User: Here is the target, a META domain-containing protein from Rhodobacterales: MPPVGAWVLQSDPSITLEVDAEFNFYGQGPCNRYFGRFEVVETGLRSGPIGATLMACPNLDQEFAYFSALEATRSTAVEDGQLVLRSAEGAALVFSPQP

And here is the starting nanobody: EVQLVESGGGLVQPGGSLRLSCTASGMIFNIYEMGWYRQAPGNQRELAATIYDTGAKNYADSVKGRFTISRDKNTVYLQMNSLKPEDTAVYYCHLARVDDEDYYFSYWGQGTQVTVSS

The two are predicted to dock like this:
């Protein structure tokens, strides 16, 4: 089931993630607003390409790294009220509900 | 659909060299950035080197002077010299392209393993 809601990244709450009932996601990245979609496949989840606005900023390499973590996501879970996105290698992004 | 195919990884002794290459297929237009990110087990992906459509280059501090990025059309290369055990990681090719509505789209390869050990 998609983790429908609005979320903020615990490591940097300026980064936001919203997920809808069709597994579309969007939000504010380190630099730009972004969007994409998870697809449910036989082995879990797989992200399609992530699109974003084109604002110049000094943190673009951090933005690409964040997008890579989203694209690496294979499963989602809500644990103790927190959204956890996990890759096959065990790396995780942890989000809290947006206040 | 853009597909990125990496090659050139492998096992090398400390002080050795490797040359990674990555070719984008599927479409050829408006490439804004191509680059290399690396990921050691348990860590997040981090920048190694990237090159922009302007020719500007950006390197992580840990690889400056040892790695050289270059691009020829749809192919990006990473020359890695003076390799250290700390460079051991999966290296992922990245490409960002601009569409005709001033958005960019980000694409990643499946990665190539680089192992530096004696």
């Amino acid at each position: 089931m998609p983790p429908v809601g609005a979320w903020v990244l615990q490591s940097d709450p300026s980064i936001t993630l919203e997920v809808d009932a069709e597994f579309n996601f969007y939000g504010q990245g380190p630099c730009n607003r972004y969007f994409g979609r998870f697809e449910v496949v036989e082995t879990g989840l797989r992200s399609g390409p992530i699109g974003a606005t084109l604002m110049a900023c000094p943190n673009l390499d951090q933005e690409f790294a964040y997008f890579s973590a989203l694209e690496a996501t294979r499963s989602t879970a809500v644990e103790d009220g927190q959204l956890v996105l996990r890759s096959a290698e065990g790396a995780a992004l942890v989000f809290s509900p947006q206040p | 659909e853009v597909q990125l195919v990496e090659s050139g990884g492998g096992l090398v002794q400390p002080g050795g060299s490797l040359r990674l290459s990555c070719t984008a297929s599927g479409m050829i237009f408006n490439i804004y950035e191509m680059g290399w990110y690396r990921q050691a087990p348990g860590n997040q992906r981090e920048l190694a080197a990237t090159i922009y459509d302007t020719g500007a280059k950006n390197y992580a501090d840990s690889v400056k002077g040892r790695f050289t990025i270059s691009r020829d059309k749809n192919t990006v290369y990473l020359q890695m010299n003076s390799l250290k055990p700390e460079d051991t990681a999966v290296y992922y090719c990245h490409l960002a392209r601009v569409d005709d509505e001033d958005y960019y789209f980000s694409y990643w390869g499946q990665g190539t393993q680089v192992t530096v050990s004696s």

Where does the nanobody sit?

Reply: In the model, its CDR3 runs along the target's Pro49 to Leu54 segment, beside target Phe35. Its CDR1 and framework meet a helical surface bearing target Leu60, Phe64, Phe67 and Ser68. Every structure and binding effect here is a computer model's judgment, not a measurement. Numbering is sequential along each chain, not by an antibody scheme. Each step edits the template, meaning the best nanobody so far.

User: The first step is Tyr103Met. The tyrosine lies against target Phe35, Ala52 and Thr53. What happens?

Reply: The edit is predicted to impair binding, and the nanobody cannot be placed reliably. A flexible methionine probably substitutes poorly for a flat ring beside target Phe35.

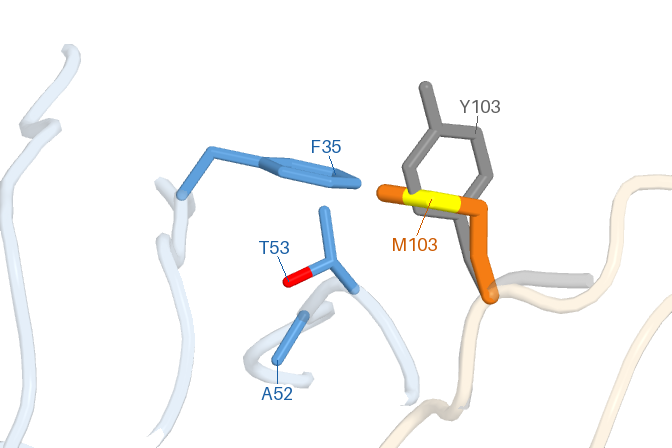
Tyr103Met near target Phe35, Ala52 and Thr53, with the old side chain gray, the new one orange and target residues blue. Each close-up shows one of several predicted models, with close polar atoms joined by dashes; a bond that most other predictions lack is treated as absent in the text.

User: What about Tyr32Gly, in CDR1? That ring rests on target Leu54 and Leu60.

Reply: It comes out behind in the prediction, with an uncertain pose. Glycine leaves no side chain to cover the leucines and may also loosen the loop.

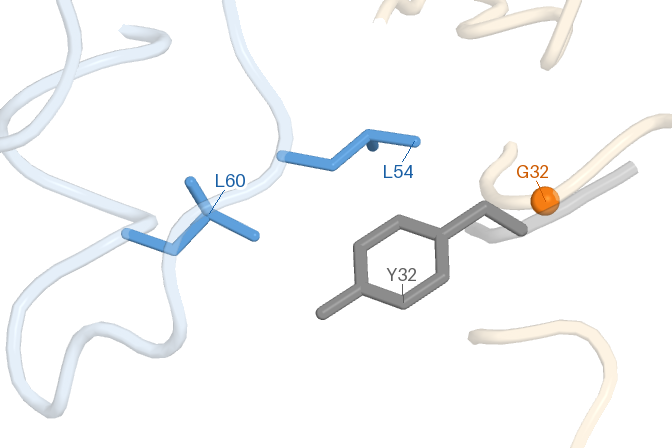
Tyr32Gly with target Leu54 and Leu60.

User: Next is Tyr32Asp + Asp102Glu + Phe105Arg. Tyr32 covers those leucines, Asp102 grazes target Thr53 and Leu54, and Phe105 sits on target Phe35 and Gly51.

Reply: The modelled interface deteriorates sharply, and no dependable pose emerges. Replacing two rings with charges at nonpolar contacts is a likely cause, though the three effects cannot be separated.

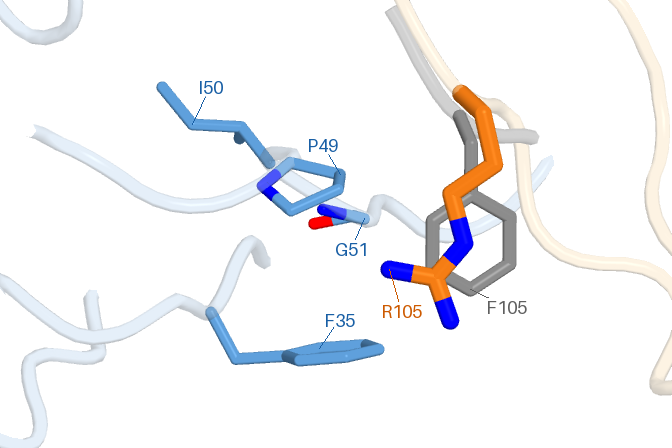
Phe105Arg with target Phe35 and Pro49 to Gly51.

User: And Phe105Tyr alone, at that same contact with target Phe35 and Gly51?

Reply: Predicted binding is essentially unchanged, so the template keeps phenylalanine. Tyrosine touches the same two residues, suggesting that the ring makes the contact and the hydroxyl is simply tolerated.

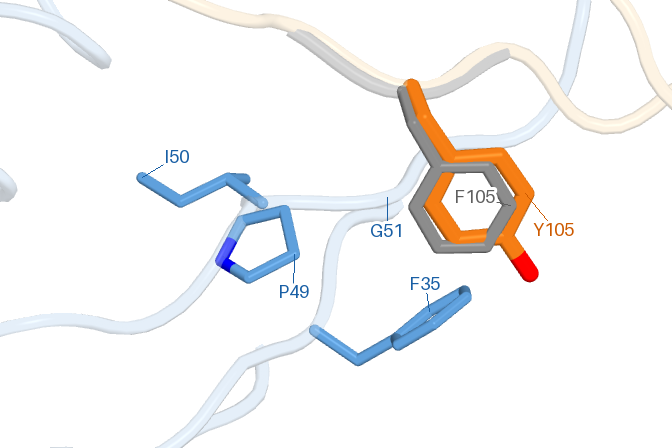
Phe105Tyr with target Phe35 and Pro49 to Gly51.

User: How does Phe29Asp + Asp102Gly + Ser106Arg fare? Phe29 has no lasting target contact, Asp102 brushes target Thr53 and Leu54, and Ser106 forms a backbone hydrogen bond with target Ile50.

Reply: It is computed to be strongly unfavorable, and the placement becomes unreliable. Arginine may be ill suited to the hydrophobic surroundings of target Ile50, but losing Phe29 or adding a glycine could also unsettle the nanobody's loops.

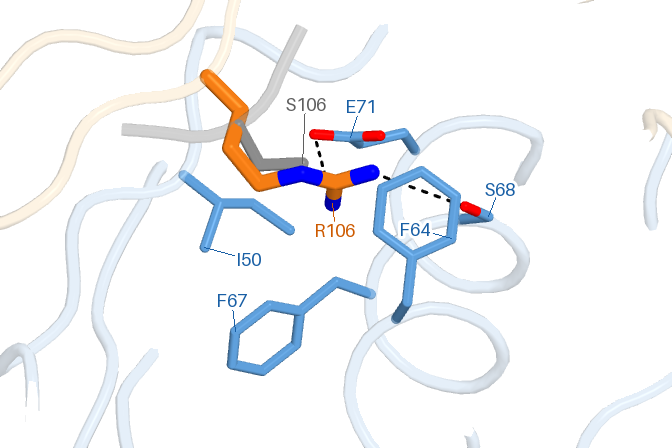
Ser106Arg with target Ile50, Phe64 and Phe67.

User: Consider Tyr104Ile + Tyr107Phe. Tyr104 pairs its backbone with target Ala52, contacts target Ala52, Thr53, Leu54, Phe64 and Phe67, and hydrogen-bonds to target Glu63. Tyr107 leans on target Pro49.

Reply: The pair is predicted to improve binding, and both edits enter the template. Ile104 keeps the backbone bond and its contacts with target Ala52, Leu54 and Phe64, giving up the rest. Phe107 stays on target Pro49. In the framework, nanobody Gln39 gains a hydrogen bond to target Ser87 and a contact with target Glu89, while nanobody Gly42 forms a backbone bond with that glutamate. A compact isoleucine, which favors strand geometry, may let the nanobody settle differently, but neither edit can be credited alone.

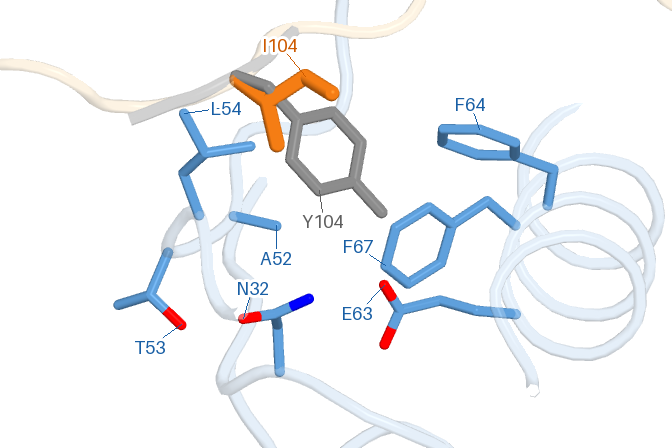
Tyr104Ile with target Ala52, Leu54, Glu63, Phe64 and Phe67.

User: What does His94Trp do? The histidine touches target Phe64.

Reply: It falls far behind in the prediction, with no trustworthy pose. The larger ring system probably lacks room at the base of CDR3.

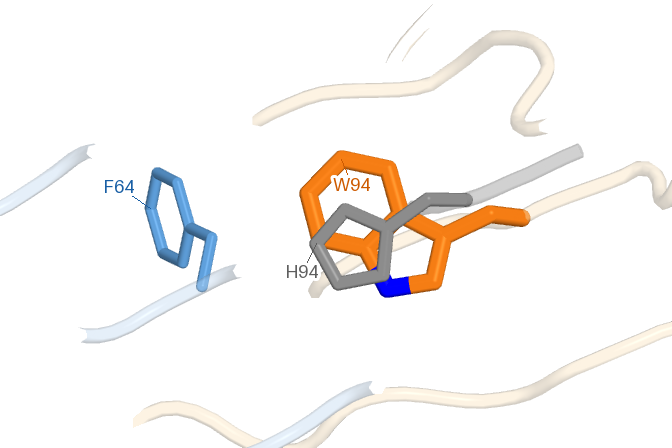
His94Trp with target Phe64.

User: Now Lys57Thr + Asp102Arg + Ser106Leu. Lys57 makes no consistent target contact, Asp102 just reaches target Leu54, and Ser106 bonds to the backbone of target Ile50.

Reply: The modelled interface improves, and all three are carried forward. Leu106 retains the backbone bond and adds contacts with target Phe64 and Phe67. Arg102 gains a backbone bond with target Leu54, while Thr57 still has no regular partner. Nanobody Trp108 picks up target Phe67, nanobody Tyr37 trades target Phe64 and Ala65 for Ser68, and nanobody Tyr32 loosens from target Leu60. Longer backbone pairing and a hydrophobic side chain against the phenylalanines plausibly help, though each edit's share is unknown.

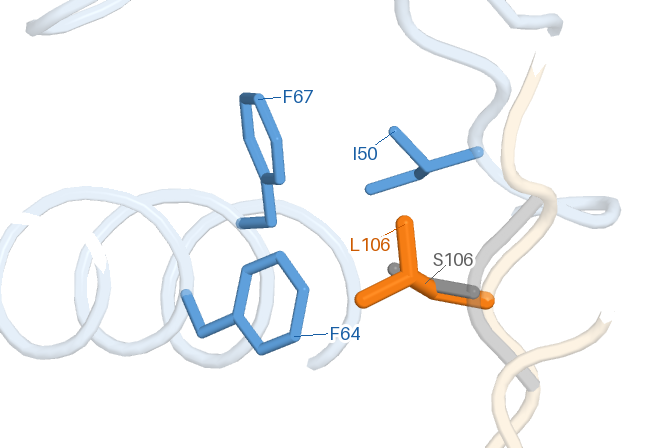
Ser106Leu with target Ile50, Phe64 and Phe67.

User: How about Tyr32Leu + Val98Tyr + Tyr103Arg? Tyr32 now only skims target Leu60, Val98 contacts target Leu54, and Tyr103 lies on target Phe35 and Thr53.

Reply: This set is predicted to impair binding severely, and the model cannot settle on a pose. Losing the ring beside target Phe35 is one suspect, and crowding near target Leu54 is another.

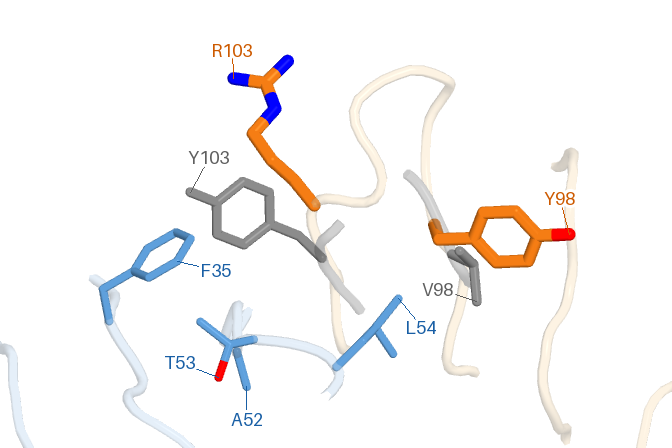
Tyr103Arg and Val98Tyr, laid onto the earlier design's pose, with target Phe35, Ala52, Thr53 and Leu54.

User: Take Glu33Trp + His94Phe + Arg102Leu. Glu33 rests against target Phe64, His94 lightly touches it, and Arg102 has its backbone bond with target Leu54.

Reply: The combination is computed to be highly unfavorable. Trp33 holds no stable target contact, and Phe94 only grazes target Phe64. Leu102 loses the backbone bond and merely brushes target Ala52 to Leu54. The added hydrophobic bulk seems to find little to grip while existing contacts slip.

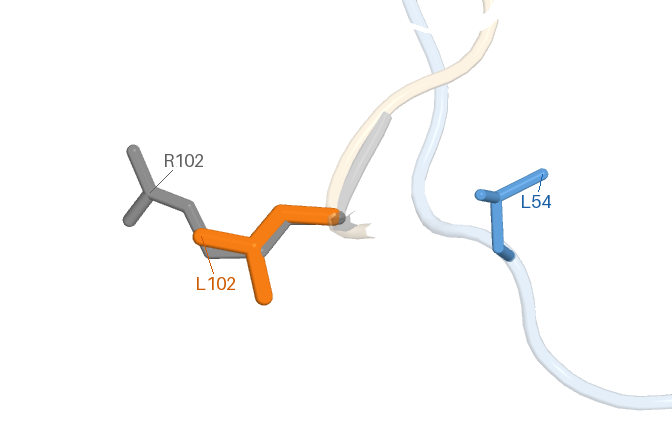
Arg102Leu with target Leu54.

User: What of Leu106Val + Phe107Arg? Leu106 bonds to target Ile50 and contacts target Phe64 and Phe67, while Phe107 covers target Pro49.

Reply: It comes out well behind in the prediction. Val106 keeps those interactions and also nestles against target Ile50, and Arg107 still meets target Pro49, so the contacts do not explain the drop. Perhaps a shorter side chain fills the space less well, or arginine covers proline less well than a ring does.

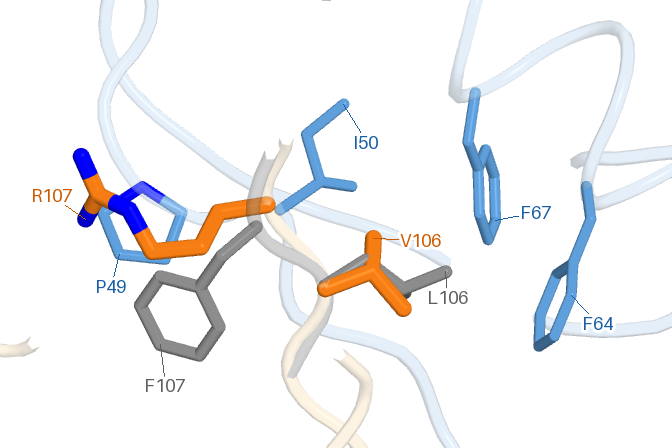
Leu106Val and Phe107Arg with target Pro49, Ile50, Phe64 and Phe67.

User: And Ala56Ser, in CDR2? The alanine has no persistent contact with the target.

Reply: The edit is computed to be favorable and joins the template. Serine makes no persistent contact either, so the interface offers no explanation. An indirect effect on the loop is possible.

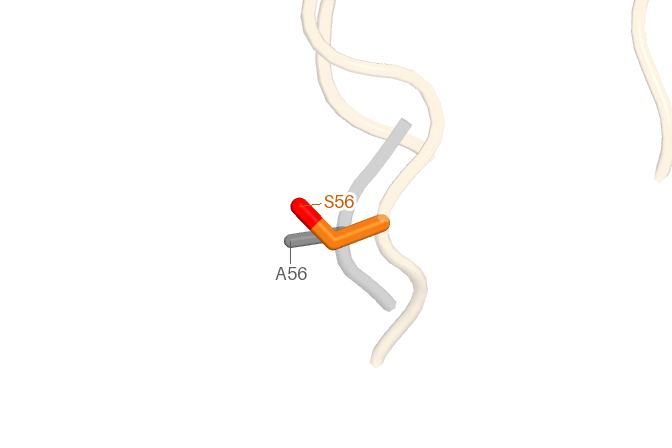
Ala56Ser, with no target residue close enough to be drawn.

User: Next comes Leu106Phe + Phe107Leu. Leu106 again has target Ile50, Phe64 and Phe67 as partners, and Phe107 has target Pro49.

Reply: The modelled interface deteriorates greatly. Both new residues keep those partners, but nanobody Arg102 loses its backbone bond with target Leu54. The swap may shift CDR3 enough to fray the far end of the pairing, which suggests that shape matters as well as hydrophobicity.

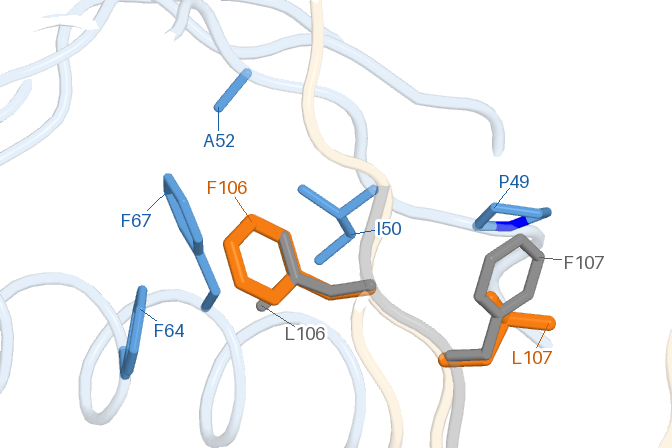
Leu106Phe and Phe107Leu with target Pro49, Ile50, Phe64 and Phe67.

User: What happens with Val98Phe + Tyr103Val + Phe105Tyr? Val98 now only brushes target Leu54, Tyr103 contacts target Phe35 and Thr53, and Phe105 contacts target Phe35 and Gly51.

Reply: Together they are predicted to impair binding heavily. Phe98 sits more firmly on target Leu54 and Tyr105 keeps both contacts, but Val103 loses target Thr53, and nanobody Ile104 no longer presses against target Ala52. Since Phe105Tyr was neutral in an earlier template, the other two edits are likelier causes.

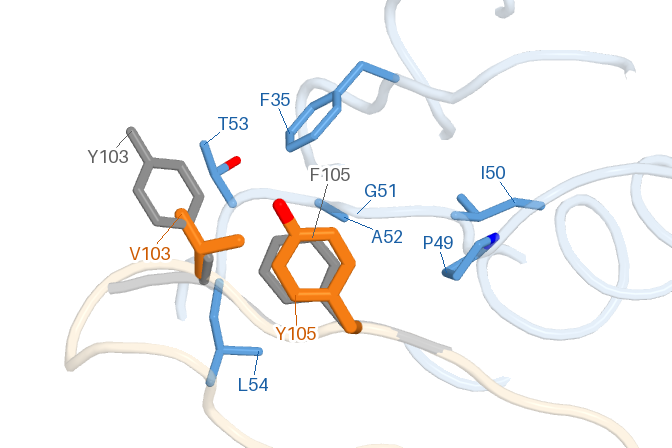
Phe105Tyr and Tyr103Val with target Phe35, Gly51, Ala52 and Thr53.

User: Then Glu33Asp + Arg102Lys + Phe105Lys? Glu33 touches target Phe64, Arg102 pairs with target Leu54, and Phe105 lies on target Phe35 and Gly51.

Reply: That variant lands far behind in the prediction, without a reliable pose. Two edits preserve charge, whereas Phe105Lys puts a charge in place of a ring. That makes it the main suspect, though it is not tested alone.

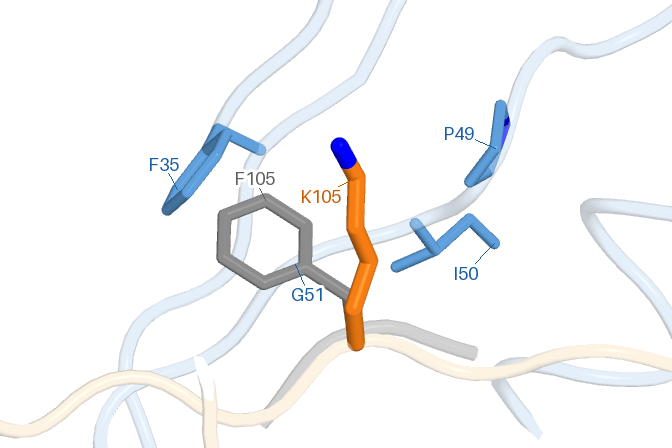
Phe105Lys with target Phe35 and Pro49 to Gly51.

User: How does Phe105Tyr + Leu106Pro do? Phe105 meets target Phe35 and Gly51, and Leu106 bonds to target Ile50 while touching target Phe64 and Phe67.

Reply: It is computed to be very unfavorable, and the binding mode becomes uncertain. Proline has no backbone NH to donate and fits poorly within a strand, so it probably disrupts the pairing with target Ile50. The tyrosine was tolerated on its own earlier.

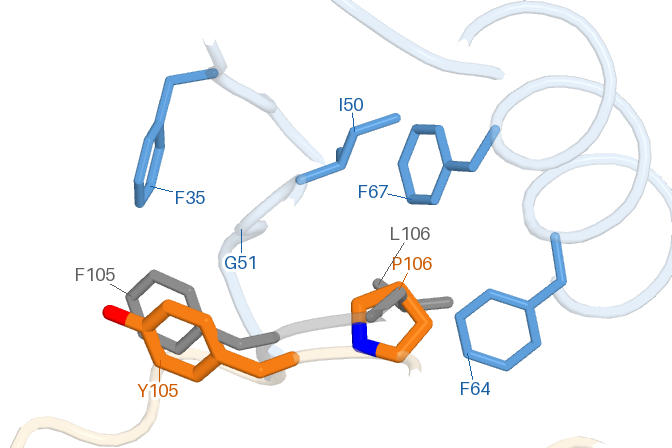
Leu106Pro and Phe105Tyr with target Phe35, Ile50, Gly51, Phe64 and Phe67.

User: What about Tyr103Arg by itself, where the ring rests on target Phe35 and Thr53?

Reply: The modelled interface deteriorates markedly. Arg103 makes only glancing contact with target Phe35 and Ala52, although nanobody Ile104 gains a contact with target Phe64. Taken with the methionine and valine variants, this suggests that the position needs a broad aromatic face.

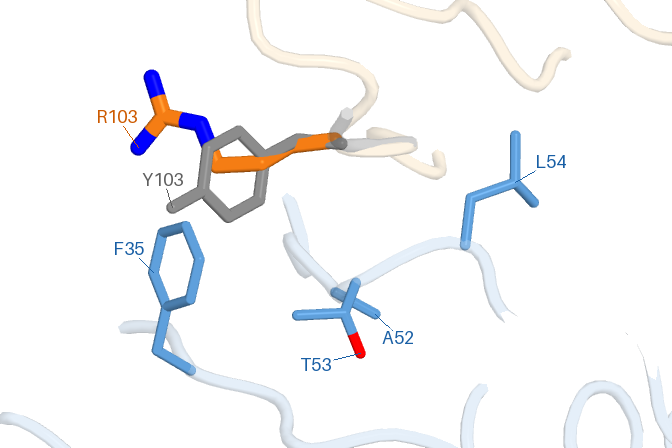
Tyr103Arg with target Phe35, Ala52, Thr53 and Leu54.

User: Which design is best overall?

Reply: The template carrying Ala56Ser + Lys57Thr + Asp102Arg + Tyr104Ile + Ser106Leu + Tyr107Phe. It comes out far ahead of the starting nanobody in the prediction, with a confidently modelled interface.

Its sequence is: EVQLVESGGGLVQPGGSLRLSCTASGMIFNIYEMGWYRQAPGNQRELAATIYDTGSTNYADSVKGRFTISRDKNTVYLQMNSLKPEDTAVYYCHLARVDDERYIFLFWGQGTQVTVSS

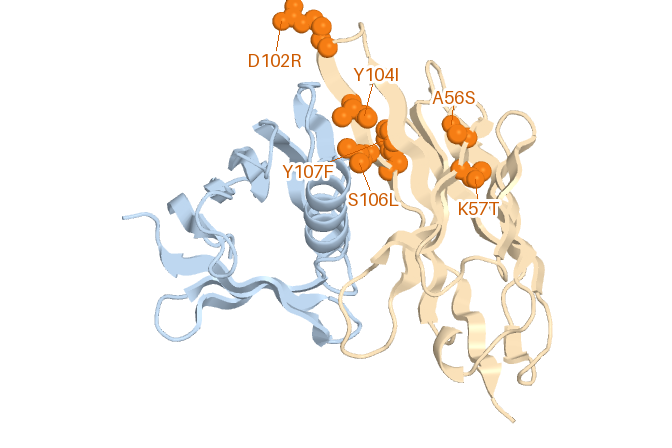
The whole final complex, with the target pale blue, the nanobody pale orange and side chains that differ from the start as orange spheres.

User: So what does this target want from a binder?

Reply: The predictions favor a CDR3 that lies like an extra strand along the target, with nanobody Arg102, Ile104 and Leu106 bonding backbone to backbone with target Leu54, Ala52 and Ile50, respectively. On one face, they favor aliphatic side chains: Ile104 against target Ala52 and Leu54, and Leu106 against target Phe64 and Phe67. On the other, they favor rings: Tyr103 on target Phe35 and Thr53, phenylalanine or tyrosine at 105 on target Phe35 and Gly51, and Phe107 on target Pro49. The preferences at 102, 104, 106 and 107 rest on combined edits.

Around this core, nanobody Glu33, Tyr37 and Trp108 meet the target's helical surface. Nanobody Gln39, Gly42 and Gln44 hydrogen-bond to target Ser87, Glu89 and Ala92, and nanobody Arg45 forms a salt bridge with target Glu71, despite lying near the like-charged target Arg74. None of these framework positions is tested by an edit.

The predictions argue against losing the ring at nanobody position 103 or placing tryptophan at 94, and, in the starting design, against glycine at 32. Less directly, they discourage charges at 105 to 107, proline at 106, and changes in side-chain shape that disturb the backbone pairing.